Binding a helical minibinder to TsaE

The binder covers a surface of Chitinophaga TsaE, the tRNA threonylcarbamoyladenosine biosynthesis protein, formed mainly by helices and their adjoining loops. Acidic side chains lie there beside an exposed tyrosine and a stretch of leucines and prolines. All structures and binding effects described here are predicted by computation, and none is an experimental result.

Target sequence: MEWTFSQEELSATAASFWQHYKGQHIFTLEGPMGAGKTTFVKALCAARGVEDATASPTFSIINEYAFSENGQQYSIYHLDLYRLKDEEEAIAAGVEDTLYREHAISFVEWPDIISDLLPPETVRLQLSVLPDKKRLLRVG

Starting binder: GVYRIFTLMMDILERFVDGELSPEEAVELFRDLAPEDFTDEDKKEFLKLFKLFDEAGDDPEKRKKVVRKIRKLIRQILFRMMRKQQ

The predicted pose of the binder on its target:
């Protein structure tokens, strides 16, 4: 499944994404640095009703965003593993515990070091930059 | 749920690593937590690894390697349980 979108279409793309993947809990998000991965995760959060939250990708490996749906509290976790060396470091930072929490959705950037922690049902997302500066989001 | 069983299995592993449980005790506690998802083959593999941990003695690198393998087996049980909930 694919979406091609501009910055102006980001919110609509995020809403469309959730129409197809609302039941899924663990996502990887890959793409070159500067593709807009963090911006896309924030748009996905906003589309679920998360209020604006500060991300700290330089000093925070796991960022938590909260939303409510049908009276139940949920969390979206944005995990940025770029600075981590291996699986052991990720576990020590709480990545494994976070991935398996109930009422939680995780988006994992730079997932290679934790491939063994990811369930087989993990949804792989690839974000790329097109020649016209639009983005292509590909699932699979 | 599945997360609760995961956290309890990690607690059992920590108690084993701290010397509070024998290999046989730890394996039986795992089986009791997930009796429908804990196979006879799981029992054999866990027991083998818990005994290897004991045989590693005070060697911290050998202990770490065995603990990684034990955690991998725990995750395999967890993933089977998650699949059944779909």

The binder has 86 residues and presents helices 1 and 4 to the target. From helix 1, Y3 and F6 reach the target's E96 to E102 segment. From helix 4, L78 and F79 meet target Y100, while arginines pair with surrounding glutamates. Each round makes swaps in the best binder so far, called the template, and is judged against it.

1. V2->A shortens a binder residue that only grazes target E102, and R83->K replaces the salt-bridge partner of target E121. The pair is expected to make little difference, and the template stands. A2 still grazes E102, and K83 rests against E121 without the bridge, which suggests that this ion pair contributes little.

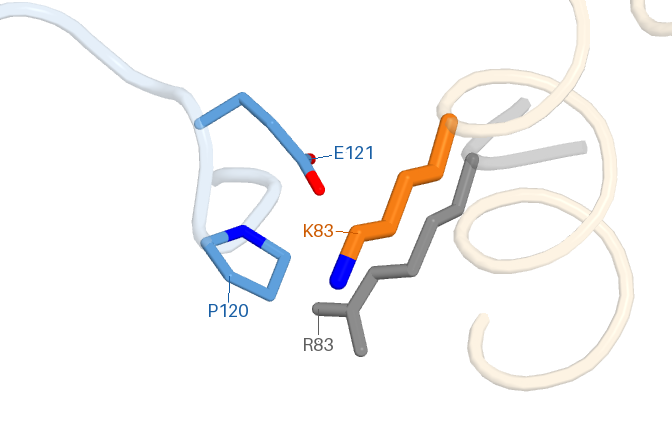
R83->K near target P120 and E121, with the old side chain gray, the new one orange and the target's residues blue. The close-ups each come from a single predicted structure, whose polar contacts are dashed; the discussion ignores those that don't recur across predictions.

2. Y3->Q removes a ring that hydrogen-bonds to target D97 and lies against Y100, R101 and E102. R71->M removes a salt bridge to target E96, and L78->R puts a charge against Y100. Together they are expected to hurt badly. The variant cannot be placed reliably on the target, so the damage cannot be traced to any one swap.

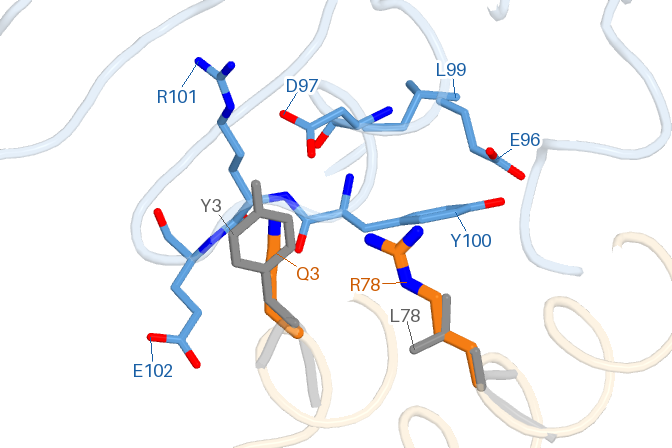
Y3->Q and L78->R, laid onto the template's pose, with target E96, D97 and Y100.

3. G1->S alters the binder's first residue, which brushes target E102. F79->W enlarges a helix 4 ring seated on target Y100, L118, P119 and P120. The swaps are expected to help and become part of the template. S1 hydrogen-bonds to E102, while W79 keeps the leucine and proline contacts and hydrogen-bonds to Y100. An indole offers both a broad nonpolar face and a donor, which plausibly suits this site, though the serine may share the credit.

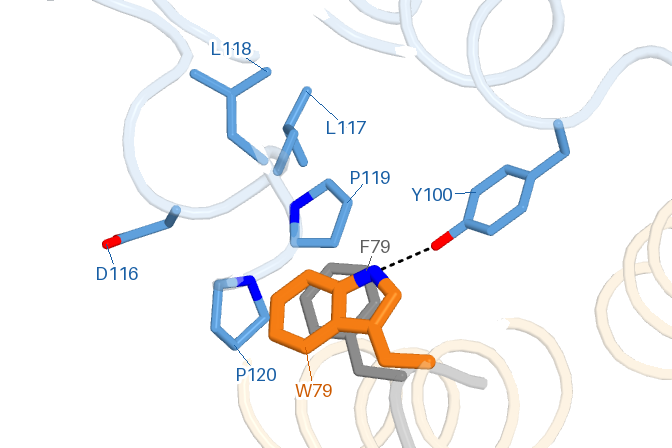
F79->W among target Y100, L118, P119 and P120.

4. I5->V and L73->V trim residues in helices 1 and 4 that have no lasting contact with the target. This is expected to help, and both are carried forward. Neither valine reaches the target, but binder V2 now meets Y100 and M82 meets P119. The effect may be indirect, through the way the helices settle.

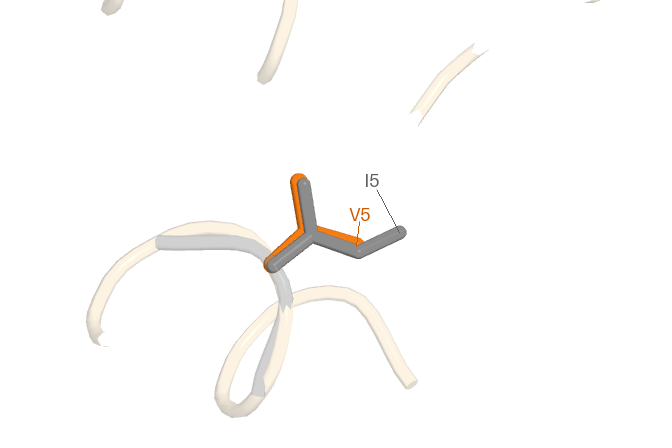
I5->V, with no target residue close enough to draw.

5. Y3->R replaces the tyrosine, now hydrogen-bonded to target D97 and R101, and R68->L changes a helix 4 residue that has drifted off the target. The combination is expected to hurt. R3 shifts toward target H25 and the backbone of L99 and R101, and L68 touches E88 and I91. These contacts apparently fail to repay the loss of the tyrosine's hold on D97.

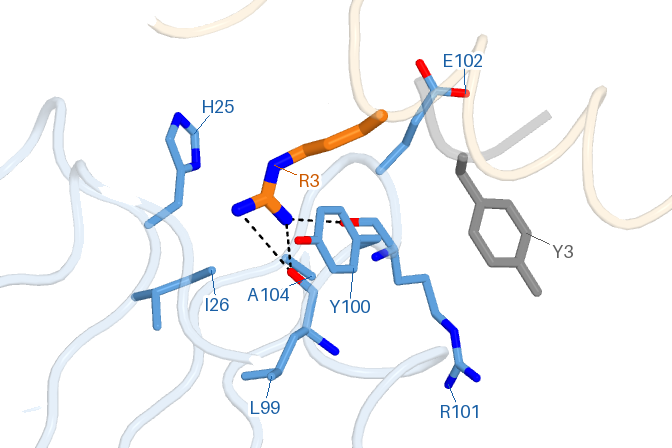
Y3->R with target H25, L99, Y100 and R101.

6. Y3->R and R68->L return, again removing the tyrosine from target D97 and R101, along with S22->T in a binder loop clear of the interface. This time they are expected to hurt severely. R3 forms a salt bridge with D97 but lies near the like charge of R101, and L68 hardly reaches the target. Repulsion may contribute, yet the contacts do not explain the size of the drop.

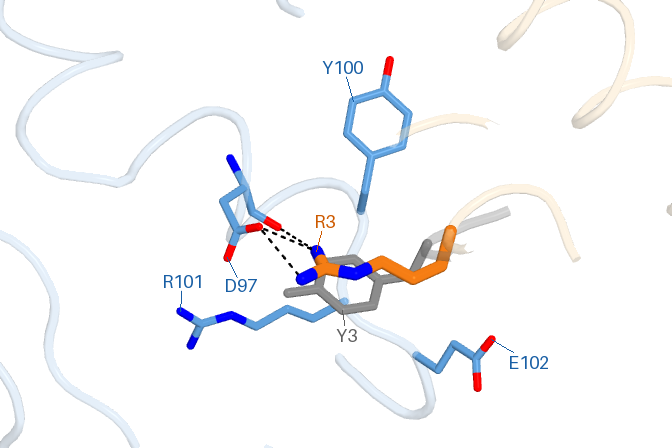
Y3->R with target D97, Y100 and R101.

7. F6->K replaces a ring lying across target E96, D97 and Y100, and R83->Y gives up the salt bridge to E121. Both are expected, as a pair, to help, and the template adopts them. K6 keeps the ring's neighbors and forms salt bridges with E96 and D97. Y83 rests on P119 and E121, extending the aromatic cover of the proline loop. Either change could account for the gain.

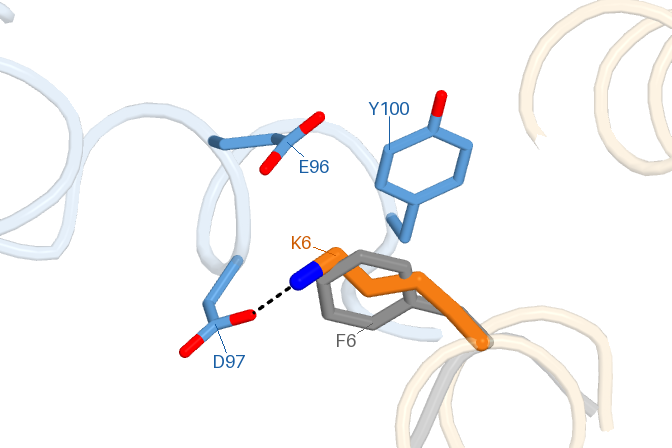
F6->K with target E96, D97 and Y100.

8. K6->Y removes those new salt bridges, and Y83->I takes the ring off target P119 and E121. The change is expected to hurt. Y6 still covers the same target residues and hydrogen-bonds to E96, but I83 loses touch with the target. The short, branched side chain probably cannot span the gap.

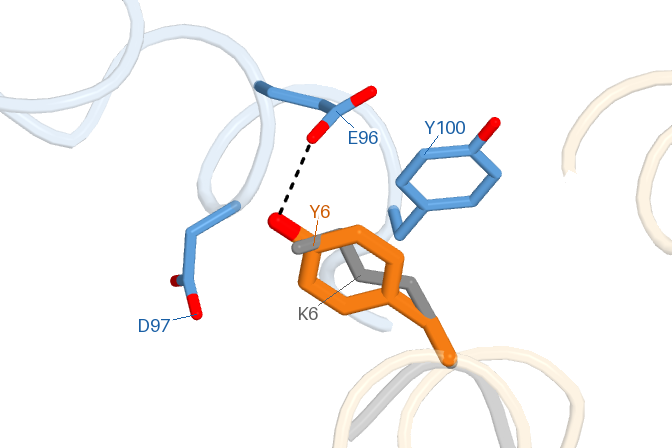
K6->Y with target E96, D97 and Y100.

9. K6->H and Y83->N vary the same positions, the lysine paired with target E96 and D97 and the tyrosine on P119 and E121. They are expected to hurt a great deal. H6 loses D97, and N83 hydrogen-bonds to E121 but leaves P119. A polar contact seems a poor substitute for the ring, although both positions lose ground.

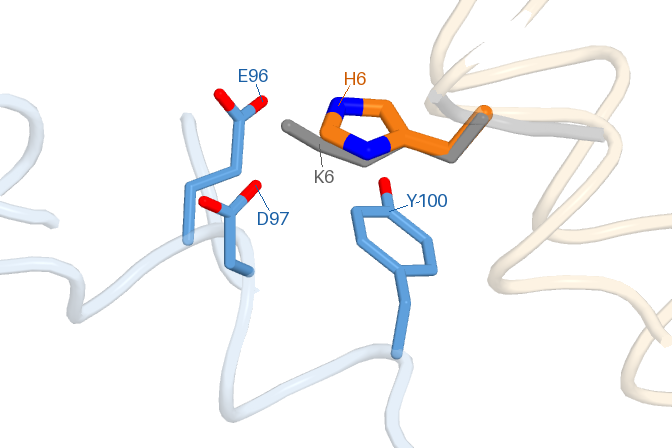
K6->H with target E96, D97 and Y100.

10. L78->M and M82->F alter helix 4 residues that both press on target Y100. The model expects them to hurt considerably. Both still touch Y100, F82 adds H25, and binder W79 gains I26 and L99. However, binder S1, Y3 and R71 lose contacts with target E102, R101 and E96, respectively. The bulkier ring may shift the binder at the expense of the polar edge.

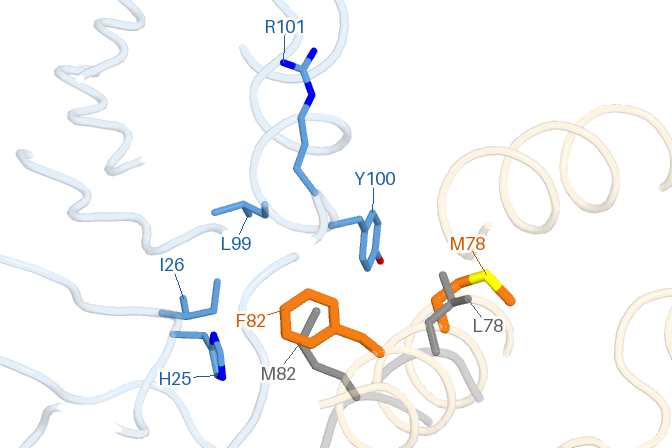
M82->F and L78->M with target H25, I26 and Y100.

11. V2->T and Y3->H change helix 1 residues on target Y100, the latter also touching D97 and R101. Y83->W enlarges the ring on P119 and E121. The set is expected to hurt badly. T2 and H3 keep their predecessors' neighbors, while W83 retains only E121. Losing P119 may matter, but so small a change in contacts hardly explains the result.

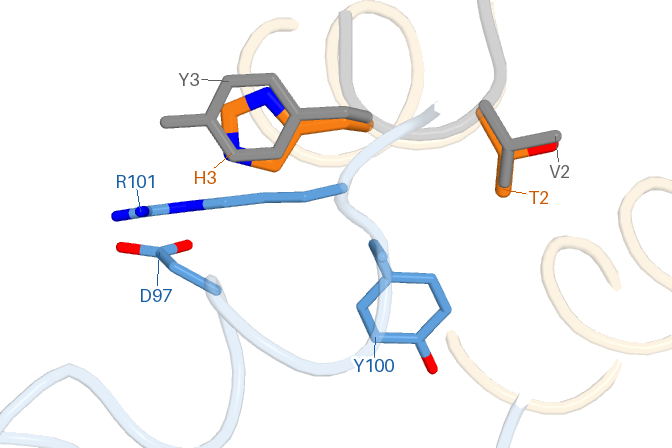
Y3->H and V2->T with target D97, Y100 and R101.

12. W79->M removes the indole from target Y100 and the L117 to P120 stretch, and M82->I puts a branched residue in place of another Y100 contact. These are expected to hurt heavily. No dependable binding pose emerges, perhaps because a flexible methionine cannot replace the indole's flat face and hydrogen bond.

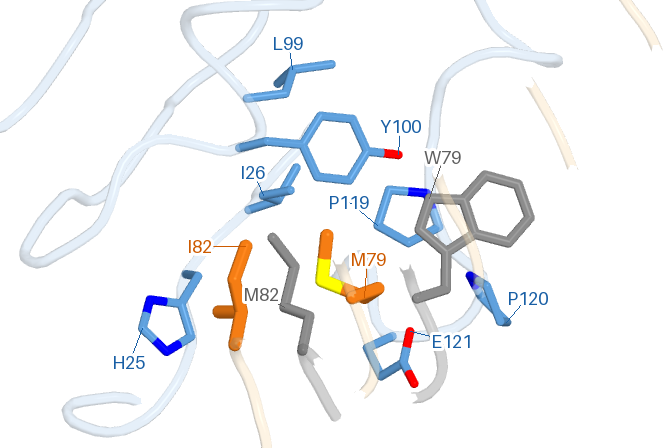
W79->M and M82->I with target Y100, P119 and P120.

13. S1->G strips a side chain from target E102. R75->E reverses the charge of a residue that touches L117 and hydrogen-bonds to the D116 backbone, and Y83->W replaces the ring on P119 and E121. The swaps are expected to hurt sharply, and the binder's placement becomes uncertain. A glutamate cannot donate that hydrogen bond and would face an acidic surface, making it a plausible, unproven cause.

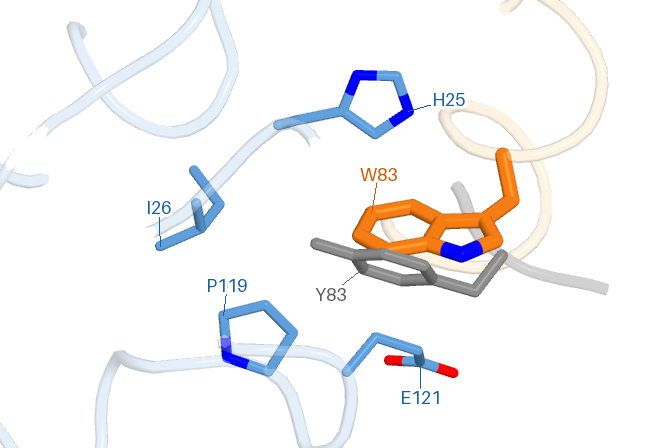
Y83->W with target H25, P119 and E121.

14. R75->F, W79->V and M82->L rework the helix 4 face that contacts target Y100 and D116 through P120. This is expected to hurt greatly. Again no pose can be trusted. All the replacements are hydrophobic, which suggests that this patch also needs the right shapes and hydrogen-bond donors.

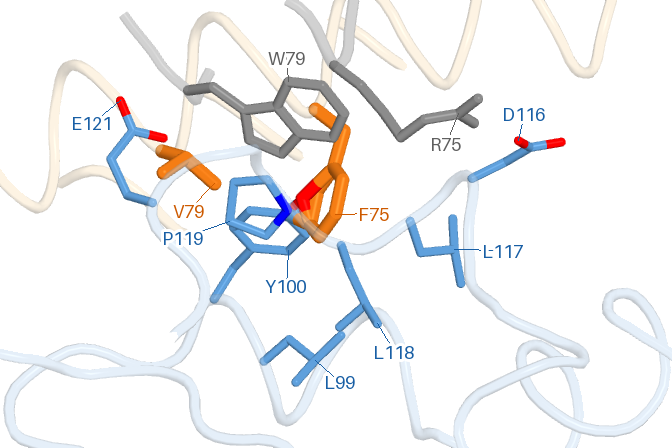
W79->V and R75->F with target Y100, D116, L117 and P119.

15. K6->F trades the salt bridges with target E96 and D97 for the original ring. L8->E and F30->N make non-contacting positions in helices 1 and 2 polar. The three are expected to help and enter the template. F6 covers E96, D97 and Y100, and binder Y3 regains its hydrogen bond to D97. The lysine's charge thus seems dispensable, though E8 and N30, still off the target, may contribute indirectly.

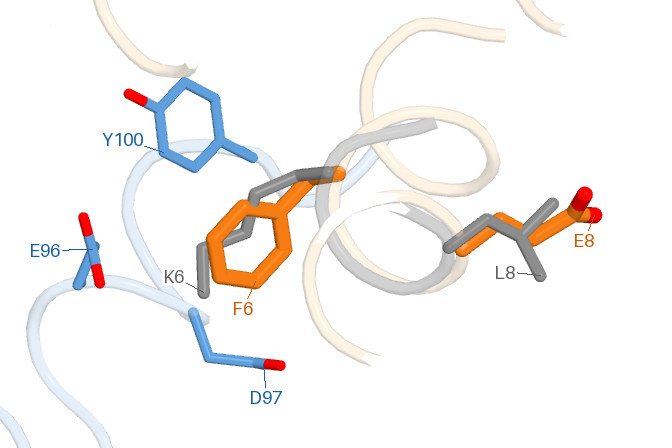
K6->F and L8->E with target E96, D97 and Y100.

16. Y3->R removes the tyrosine's hydrogen bonds to target D97 and R101, and K64->L removes a helix 4 salt bridge to E88. The pair is expected to hurt. R3 pairs with D97 while sitting close to R101, and L64 makes no lasting contact. The lost bridge to E88 may be part of the cost.

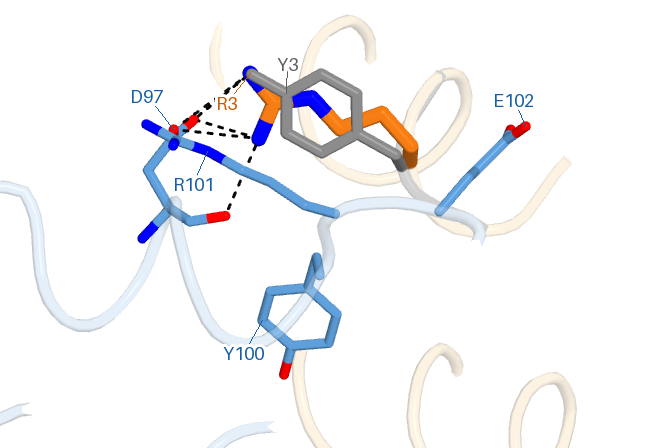
Y3->R with target D97, R101 and E102.

17. Y3->R again replaces the tyrosine on target D97, Y100 and R101, now with P60->A, a helix 4 position away from the target. No real change in binding is expected, so the template is kept. R3 makes the same contacts as in round 16, and A60 makes none. Arginine can therefore be tolerated here, its attraction to D97 perhaps offset by R101. That points toward K64->L in the previous loss, unless A60 is compensating.

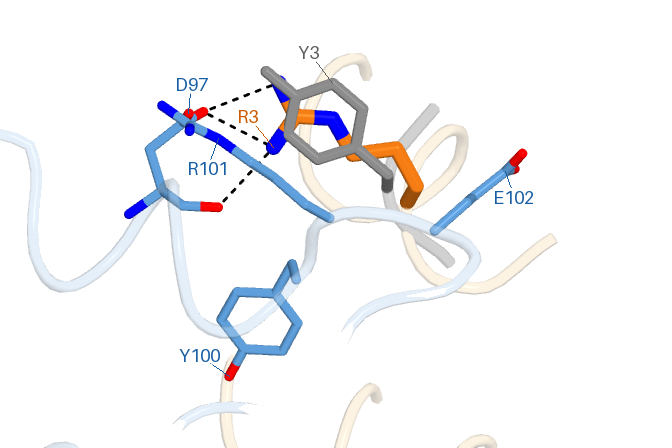
Y3->R with target D97, Y100, R101 and E102.

18. R68->L changes a residue with no steady partner, and Y83->A removes a ring that now touches target H25, P119 and E121. Doing both is expected to hurt. L68 stays off the target and A83 only skims E121, so the missing ring is the likelier cause.

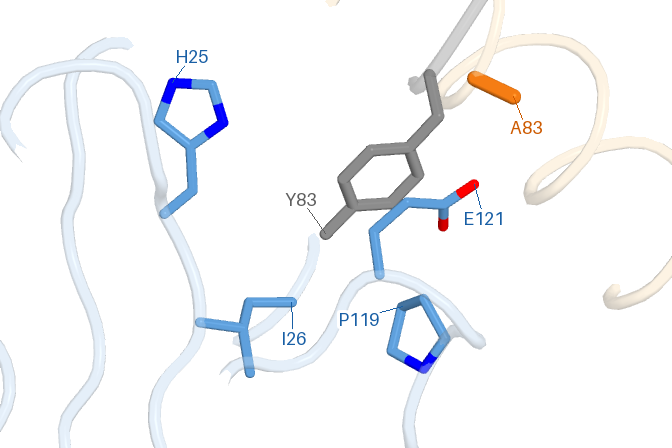
Y83->A with target H25, P119 and E121.

19. E8->L restores a leucine outside the interface. W79->F shrinks the ring on target Y100 and L117 to P120, and Y83->E replaces the one on H25, P119 and E121. The combination is expected to hurt severely. F79 loses Y100 and L117, and E83 scarcely reaches E121, whose charge it shares. Weaker cover of the proline loop and its surroundings probably explains much of this.

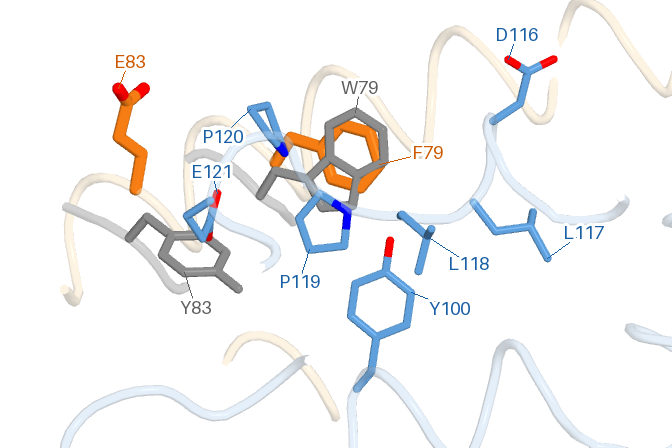
W79->F and Y83->E with target Y100, L117, P119 and E121.

The best design is the template from round 15. It carries G1->S, I5->V, L8->E, F30->N, L73->V, F79->W and R83->Y, with F6 restored. It is predicted to bind far better than the starting binder, and its interface is modelled with confidence.

Final binder: SVYRVFTEMMDILERFVDGELSPEEAVELNRDLAPEDFTDEDKKEFLKLFKLFDEAGDDPEKRKKVVRKIRKVIRQILWRMMYKQQ

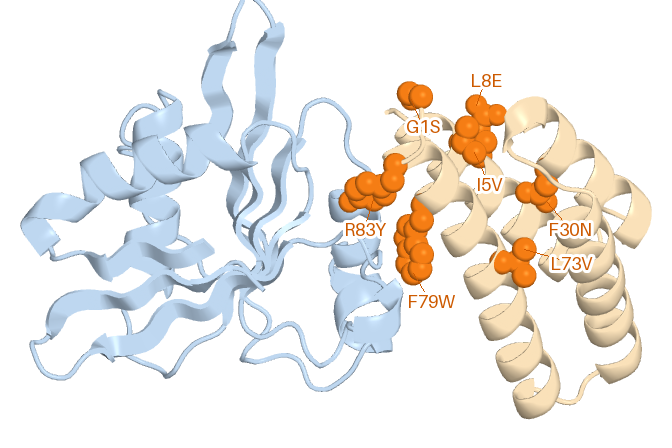
The final complex, with the target pale blue, the binder pale orange and side chains that differ from the start as orange spheres.

The predictions favor a binder that surrounds target Y100 and covers the neighboring leucines and prolines. On helix 4, that means tryptophan at 79 for packing and hydrogen bonding, leucine at 78 and methionine at 82 against Y100, and tyrosine at 83 over P119. On helix 1, they favor tyrosine at 3 to hydrogen-bond with target D97 and R101, and phenylalanine or lysine at 6 across E96, D97 and Y100. Around the edge, binder S1, K64, R71 and R75 supply donors or positive charge to target E102, E88, E96 and the D116 backbone.

They argue against shrinking position 79, replacing the tyrosine at 83, crowding 82, or removing the basic residues that face the acidic rim. Arginine at 3 brings no predicted gain. Because the swaps were made in groups, these preferences are inferences from combinations, and positions outside the interface may matter as well.